# Side-chain changes in a nanobody designed against GldH

The target is the gliding motility-associated lipoprotein GldH from Bacteroidaceae.

Target sequence: MNKKIYYAIAMTMCCIIISCTTGTVYHHYIPIENKWMKADTFFFVMPDSMETGVYKTKIGVRHTVTYKYKDLWISIGNNENSKTDTVHLELANKRGNWNSNGTASEYYQYETQGPDIYHKQGQDSIIKIWHIMKDASIENITDIGIKIYQ

Starting nanobody, numbered sequentially along its chain: EVQLVESGGGVVQPGGSLRLSCAASGFTVSTAVMYWYRQAAGIERELIAAIVGGGPQVYVDSVKGRFTISRDNSENTMYLQMNSLRAEDTGLYYCARDTFPFAVRSGPSSYLSWGQGTLVTVSS

Predicted structure:
């Protein structure tokens, strides 16, 4: 069997293994139906099977072209209540151009790095997200989500 | 068809206790995100507690330590045990089921299926 064929098979298997080990353990969005009221909190519940460890997060939103600010400010806490973190989503640059990726249906998606989180297996982990804009409610943010990975 | 039937409401003195029940049909309680909401006169429904498939529970601060949400999977029924009741707990209590089984929302939504409500009155 030719050595070039062995190398090709080995590289293909390596790519398959790398592709199968993405590290994502949680990745969900929840729709925001009308207005996002300042009192509206979204709770993301981690799966029971999640292993003990430190995880990275990405915080994501979907918004329409008519969202009227450049920025979205949110807070993130967990059910331990020991600390909240502030996350700044810079949805548009100073010129007013979206930093977000457009979709075919007039929606834009934006992700940014969130805080690292710790999870201990057998413990229920709940991540809380709410906006901290000055407005009592904000419009045209259509979905909020979190990706949790290693 | 999803149906939710609340019961157990009534009149109770401050400091008293009540247990509300929500009998469910058309879905399995053990895998759903389910809620108790309260509506006082003249205001919108507000979240009180939620239970998520796999068992985690969410409470608003005003009821933590006083209210306990639970479920009985063999009876397909959710409960709210309310202790140390106060006058401000008076209201119509609704159970609800979310079509999104992985996250809890604190605001009411058209994604929720609602029961008819059961009235709780706390007065001396």

Every structure and outcome here is computed rather than measured, with each effect judged by comparing predicted interfaces.

## R105Q

The binder's R105, in CDR3, lies against the target's I30 and F42 and forms a hydrogen bond to the backbone of P31. What happens when it becomes glutamine, a shorter, neutral side chain that can also donate hydrogen bonds?

The mutant ranks far lower than the starting design, which remains the running best. It cannot be placed on the target with confidence, so its contacts are unknown. Arginine probably suits this spot because its long stem can cover nonpolar residues while its tip reaches the target's backbone, a span that glutamine may be unable to match.

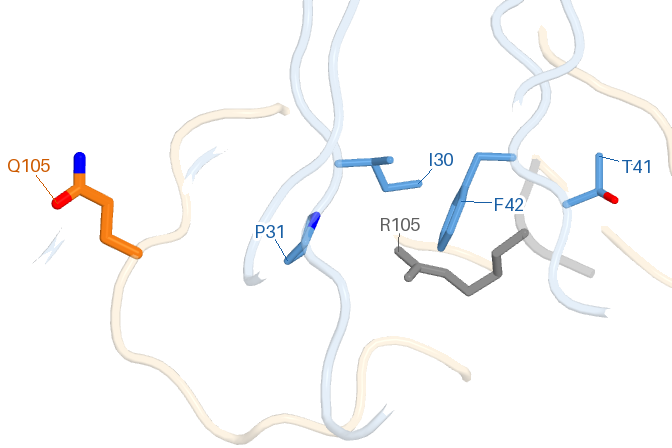
R105Q is overlaid on the earlier design's pose, with the old side chain gray, the new one orange and the target's I30, P31, T41 and F42 blue. Throughout, dashed lines are the polar contacts of just the one model drawn; only those that persist from model to model count as bonds in the text.

## V104N

Next door, the binder's V104 rests on the target's F43, and their backbones share a hydrogen bond. How does the design fare with asparagine, similar in size but polar?

The result is a large predicted loss, and valine stays. No reliable binding arrangement emerges for the mutant. Valine favors the extended backbone shape used in pairing with a strand and offers a nonpolar surface to an aromatic ring, so asparagine may undermine both parts of the contact.

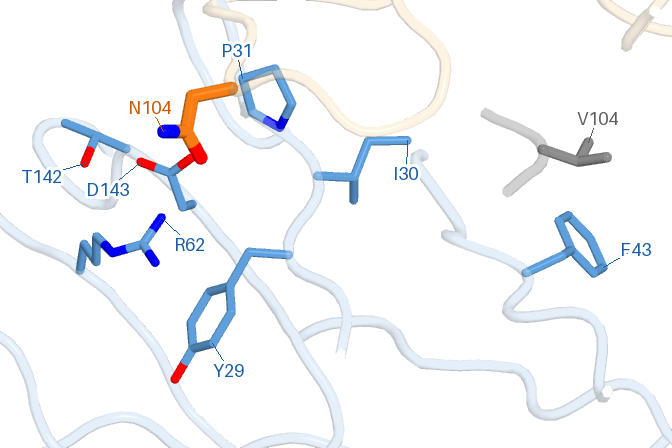
V104N is laid onto the earlier design's pose, with the target's Y29, I30, P31, F43, R62, T142 and D143 drawn.

## A103V

The binder's A103 meets the target's I30 and F44 with its single methyl group. What does the bulkier, branched valine do here?

It outperforms the starting design in silico by a wide margin, and A103V is carried forward in the new running best. V103 touches the same I30 and F44, while the binder's neighboring F102 gains a contact with the target's Y26. The likely explanation is that valine fills this hydrophobic patch more completely, and its preference for an extended backbone may also steady the surrounding loop.

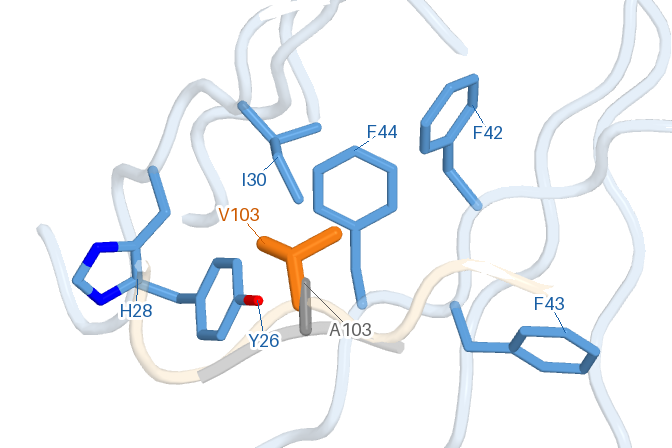
A103V is shown with the target's Y26, H28, I30, F42, F43 and F44.

## F102D

In the running best, the binder's F102 leans on the target's Y26 and H28, and its backbone forms hydrogen bonds with Y26 and the backbone of V45. What follows from trading the ring for a small, negatively charged aspartate?

This mutant ranks far lower and is set aside. D102 keeps the backbone hydrogen bonds, still touches H28 and even adds a hydrogen bond to it, but it no longer packs against Y26. The new polar contact apparently cannot repay the loss of aromatic surface and the cost of partly burying a charge.

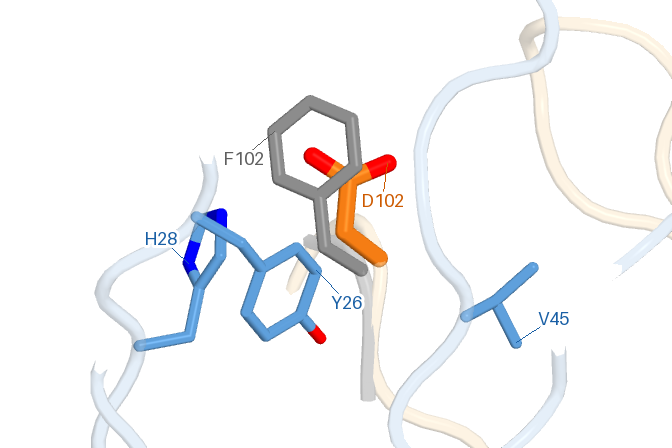
F102D appears beside the target's Y26, H28 and V45.

## V104T

Threonine has nearly the shape of valine, with a hydroxyl in place of one methyl group. How does it do at the binder's V104, which meets the target's F43 through both packing and a backbone hydrogen bond?

It underperforms heavily in silico, leaving the running best unchanged. The prediction gives no trustworthy placement for this mutant. Because threonine keeps valine's branching and its liking for strands, this result and the one for asparagine suggest that the position depends on a nonpolar side chain.

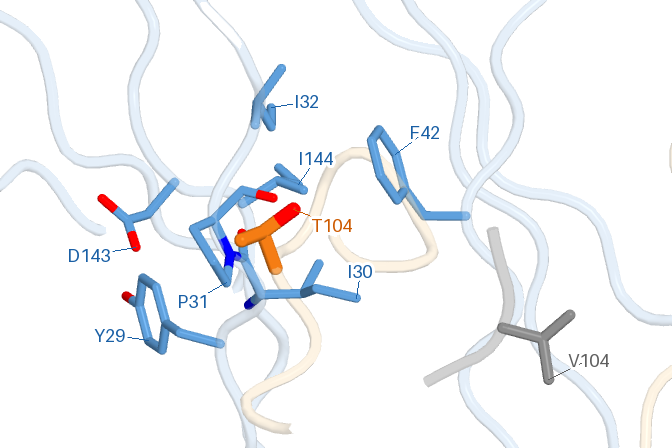
V104T is superimposed on the earlier design's pose, alongside the target's Y29, I30, P31, I32, F42, D143 and I144.

## F102Y

The binder's F102 sits against the target's Y26 and H28, with backbone hydrogen bonds to Y26 and V45. What if it becomes tyrosine, keeping the ring and adding a hydroxyl?

A large predicted loss follows, so phenylalanine is retained. Y102 still touches H28 and keeps its backbone bond to Y26, but the packing against Y26 and the backbone bond with V45 disappear. The hydroxyl may force the ring to shift for room or for access to water. Taken with aspartate, it points to a preference for a wholly nonpolar ring.

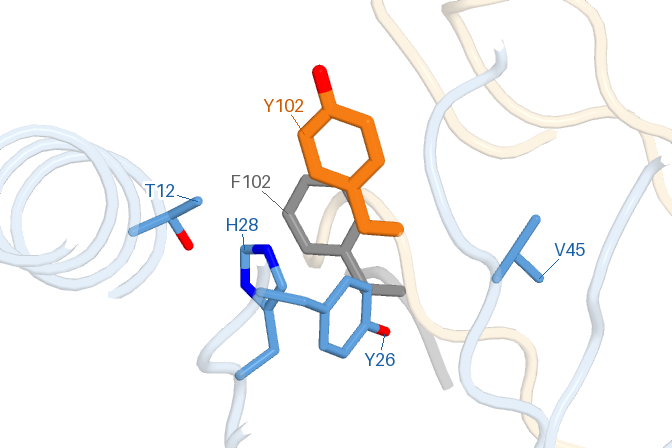
F102Y is drawn with the target's T12, Y26, H28 and V45.

## R105L

The binder's R105 covers the target's hydrophobic I30 and F42 and bonds to the backbone of P31. How does a purely hydrophobic leucine compare?

Leucine ranks far below the running best, and arginine keeps its place. The modelled complex is too uncertain for contacts to be read. Hydrophobic character alone seems insufficient here, perhaps because leucine is shorter and its side chain cannot donate a hydrogen bond to P31.

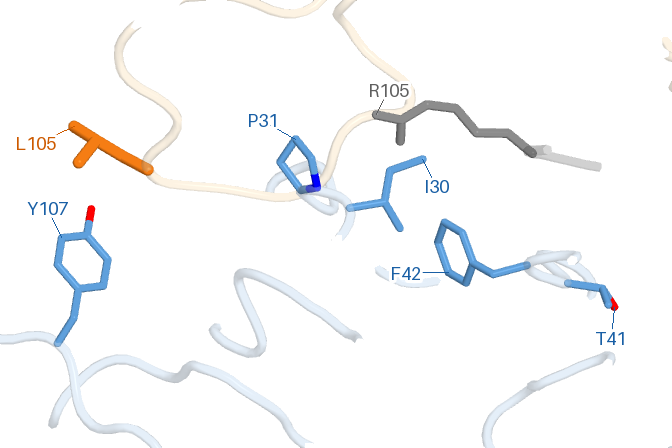
R105L is placed on the earlier design's pose, with the target's I30, P31, T41, F42 and Y107 displayed.

## V52Y

Over in CDR2, the binder's V52 makes a nonpolar contact with the target's V45. What comes of giving it the larger, aromatic side chain of tyrosine?

The mutant underperforms by a wide margin in silico and is dropped. It has no dependable pose, so any explanation is tentative. Tyrosine may simply be too large for the space beside V45, holding the two surfaces apart.

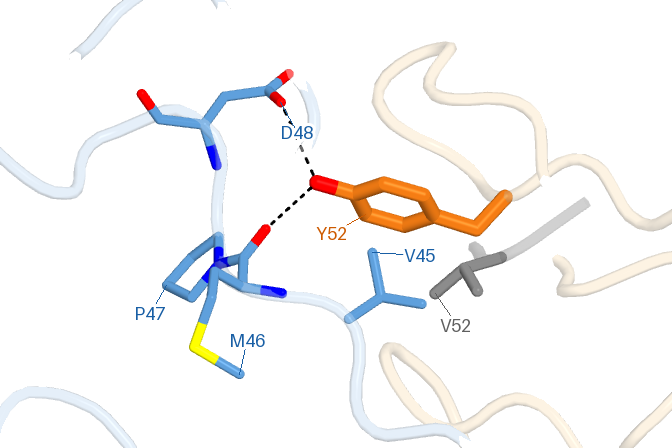
V52Y is shown near the target's V45, M46, P47 and D48.

## P108L

The binder's P108 lies in CDR3 and makes no lasting contact with the target. How does the design respond to leucine at this position?

The predicted loss is large, and proline remains. L108 has no consistent contact with the target either, while elsewhere the binder's P56 gains a contact with the target's D124, and V103 one with the target's H28. These contacts do not explain the result. One possibility is that proline's restricted backbone helps hold CDR3 in a useful shape.

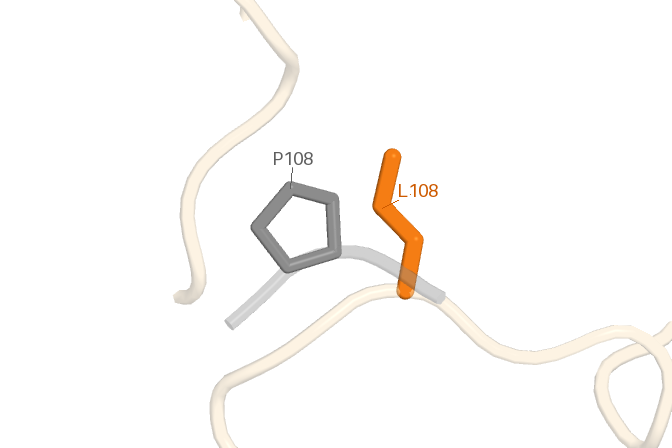
P108L is seen in close-up, with no target residue near enough to be drawn.

## R105V

Valine is compact and common in strands. What does it bring in place of the binder's R105, which lies across the target's I30 and F42 and hydrogen bonds to the backbone of P31?

It brings a large predicted loss, and the running best stands. The mutant finds no convincing position on the target. As with glutamine and leucine, the likely problem is that it cannot combine arginine's reach with a tip that donates hydrogen bonds.

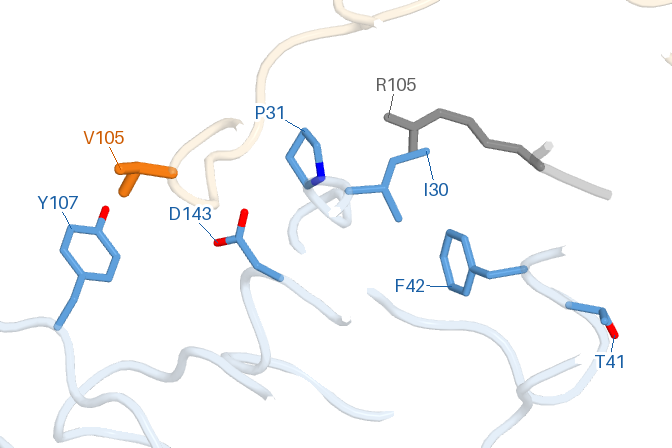
R105V is overlaid on the earlier design's pose, with the target's I30, P31, T41, F42, Y107 and D143.

## S110G

The binder's S110, in CDR3, forms hydrogen bonds to the target's E33 through both its backbone and its hydroxyl. What happens when glycine removes the side chain?

The mutant ranks higher, so S110G joins A103V in the running best. G110 keeps the backbone bond to E33, while the side-chain bond is gone, as is a contact between the binder's V58 and the target's I126. Lost contacts do not account for a gain. Glycine may let the loop adopt a more comfortable turn, and an exposed hydroxyl's bond may be worth little when water can take its place.

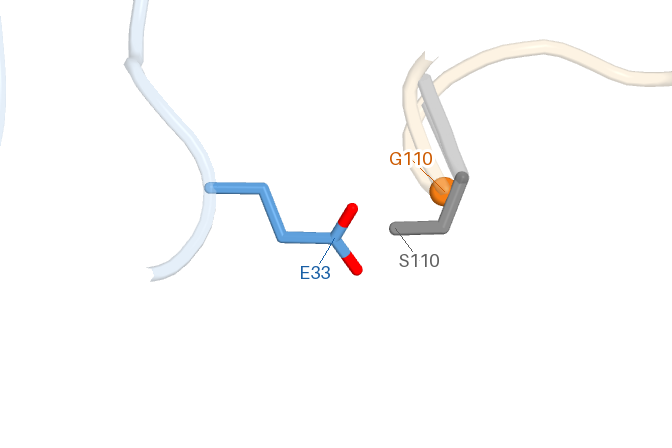
S110G is pictured with the target's E33.

## Y111V

The adjacent binder residue, Y111, rests against the target's P31 and E33. How does a smaller, nonpolar valine fare there?

It ranks far lower than the running best, and the change is discarded. V111 makes no persistent contact with the target. Aromatic rings often stack well on proline, and valine is probably too short to reach the surface that tyrosine covers.

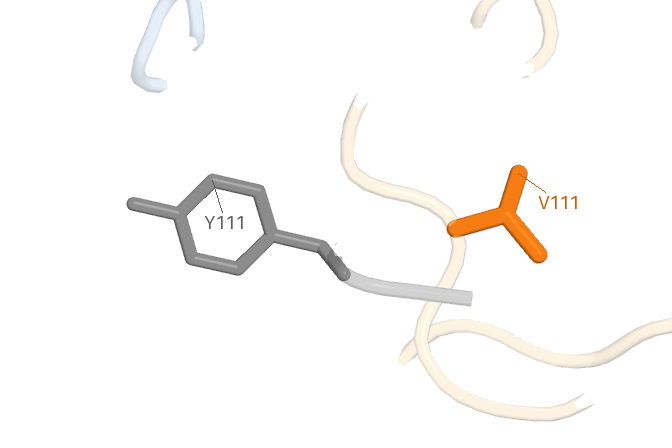
Y111V is shown with the old binder laid onto the new pose and no target residue close enough to be drawn.

## P56G

In CDR2, the binder's P56 touches the target's V45. What is the effect of exchanging rigid proline for flexible glycine?

This is a predicted gain, and P56G is carried forward with A103V and S110G. G56 only grazes V45, and the binder's F102 loses its backbone hydrogen bond with that same target residue. Again the contacts leave the result unexplained. Position 56 follows a run of glycines, and removing proline's constraint may let this turn settle with less strain.

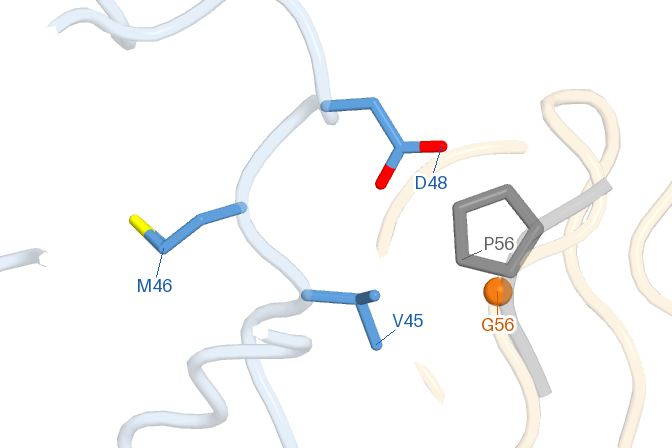
P56G appears with the target's V45, M46 and D48.

## R105V with glycines at 56 and 110

The binder's R105 still contacts the target's I30, F42 and P31 backbone, but both CDR2 and CDR3 now carry a new glycine. How does valine at 105 do in this setting?

Once more it underperforms greatly in silico, and arginine is kept. The mutant's placement is again unreliable. The need for a long side chain with a hydrogen-bonding tip appears to persist despite the changes in the loops.

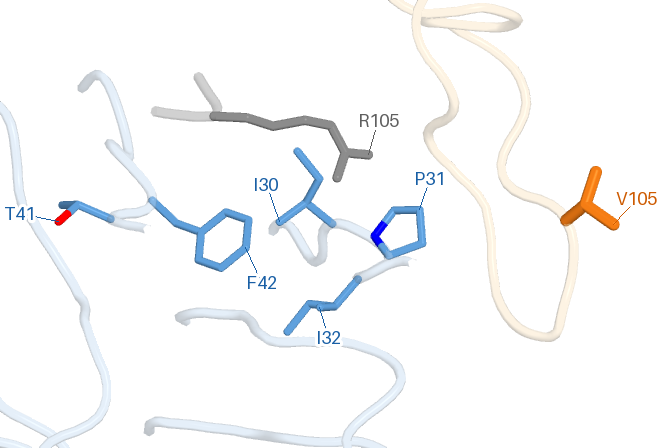
R105V is laid onto the earlier design's pose, beside the target's I30, P31, I32, T41 and F42.

## G110A

The binder's G110 reaches the target's E33 through a backbone hydrogen bond. What does adding a methyl group, to make alanine, do?

The mutant ranks lower, so glycine stays. A110 makes the same backbone bond to E33, and the contacts therefore offer no explanation. Since both serine and alanine trail glycine, the loop may favor a backbone shape or a close fit that even a small side chain disturbs.

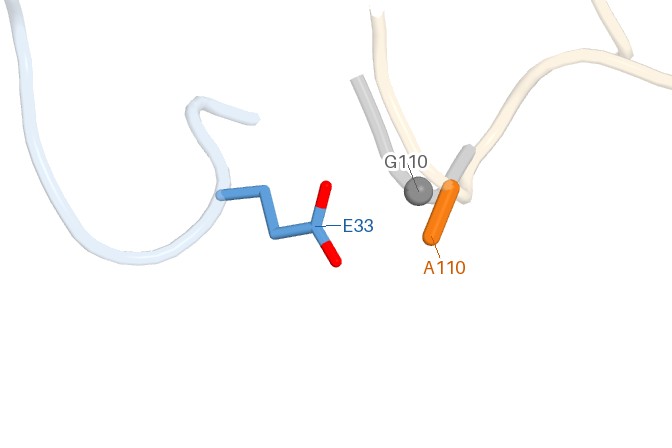
G110A is drawn next to the target's E33.

## P56G + A103V + S110G

The overall best design carries P56G + A103V + S110G. It ranks far higher than the starting nanobody, and its interface is predicted with confidence.

Its sequence is: EVQLVESGGGVVQPGGSLRLSCAASGFTVSTAVMYWYRQAAGIERELIAAIVGGGGQVYVDSVKGRFTISRDNSENTMYLQMNSLRAEDTGLYYCARDTFPFVVRSGPSGYLSWGQGTLVTVSS

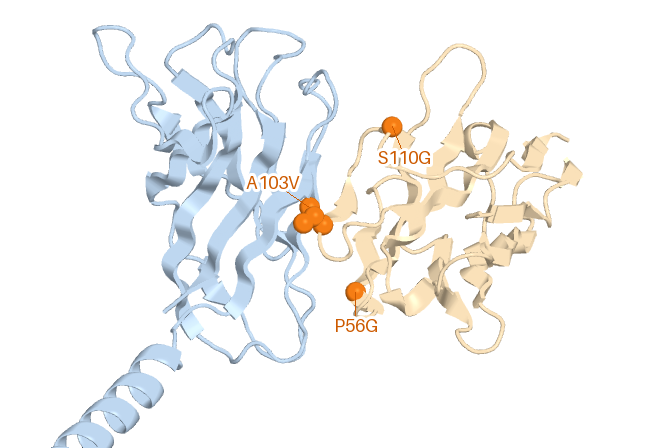
The whole final complex is shown with the target pale blue, the binder pale orange and the side chains that differ from the start as orange spheres.

## What GldH wants from a binder

The predictions favor a CDR3 that runs along the target's strand from T41 to F44, joining backbone hydrogen bonds to close nonpolar packing. Binder positions 102 to 105 carry the center of this interface. They favor phenylalanine at 102 against the target's H28, valine over alanine at 103 against I30 and F44, and nonpolar valine at 104 against F43. At 105 they favor arginine, which can cover I30 and F42 while bonding to the backbone of P31.

Around that center, the favored binder has an aromatic Y111 against the target's P31 and E33, and a compact V52 against the target's V45. The binder's V58, F100 and S106 also make modelled contacts, but no mutant tests them. Loop shape seems to matter in a position-specific way, with glycine preferred at 56 and 110 and proline at 108.

The predictions argue against adding polarity at 102 or 104, shortening the side chain at 105 or 111, putting a bulky ring at 52, or assuming that P108 is free to change because it lacks a steady contact with the target.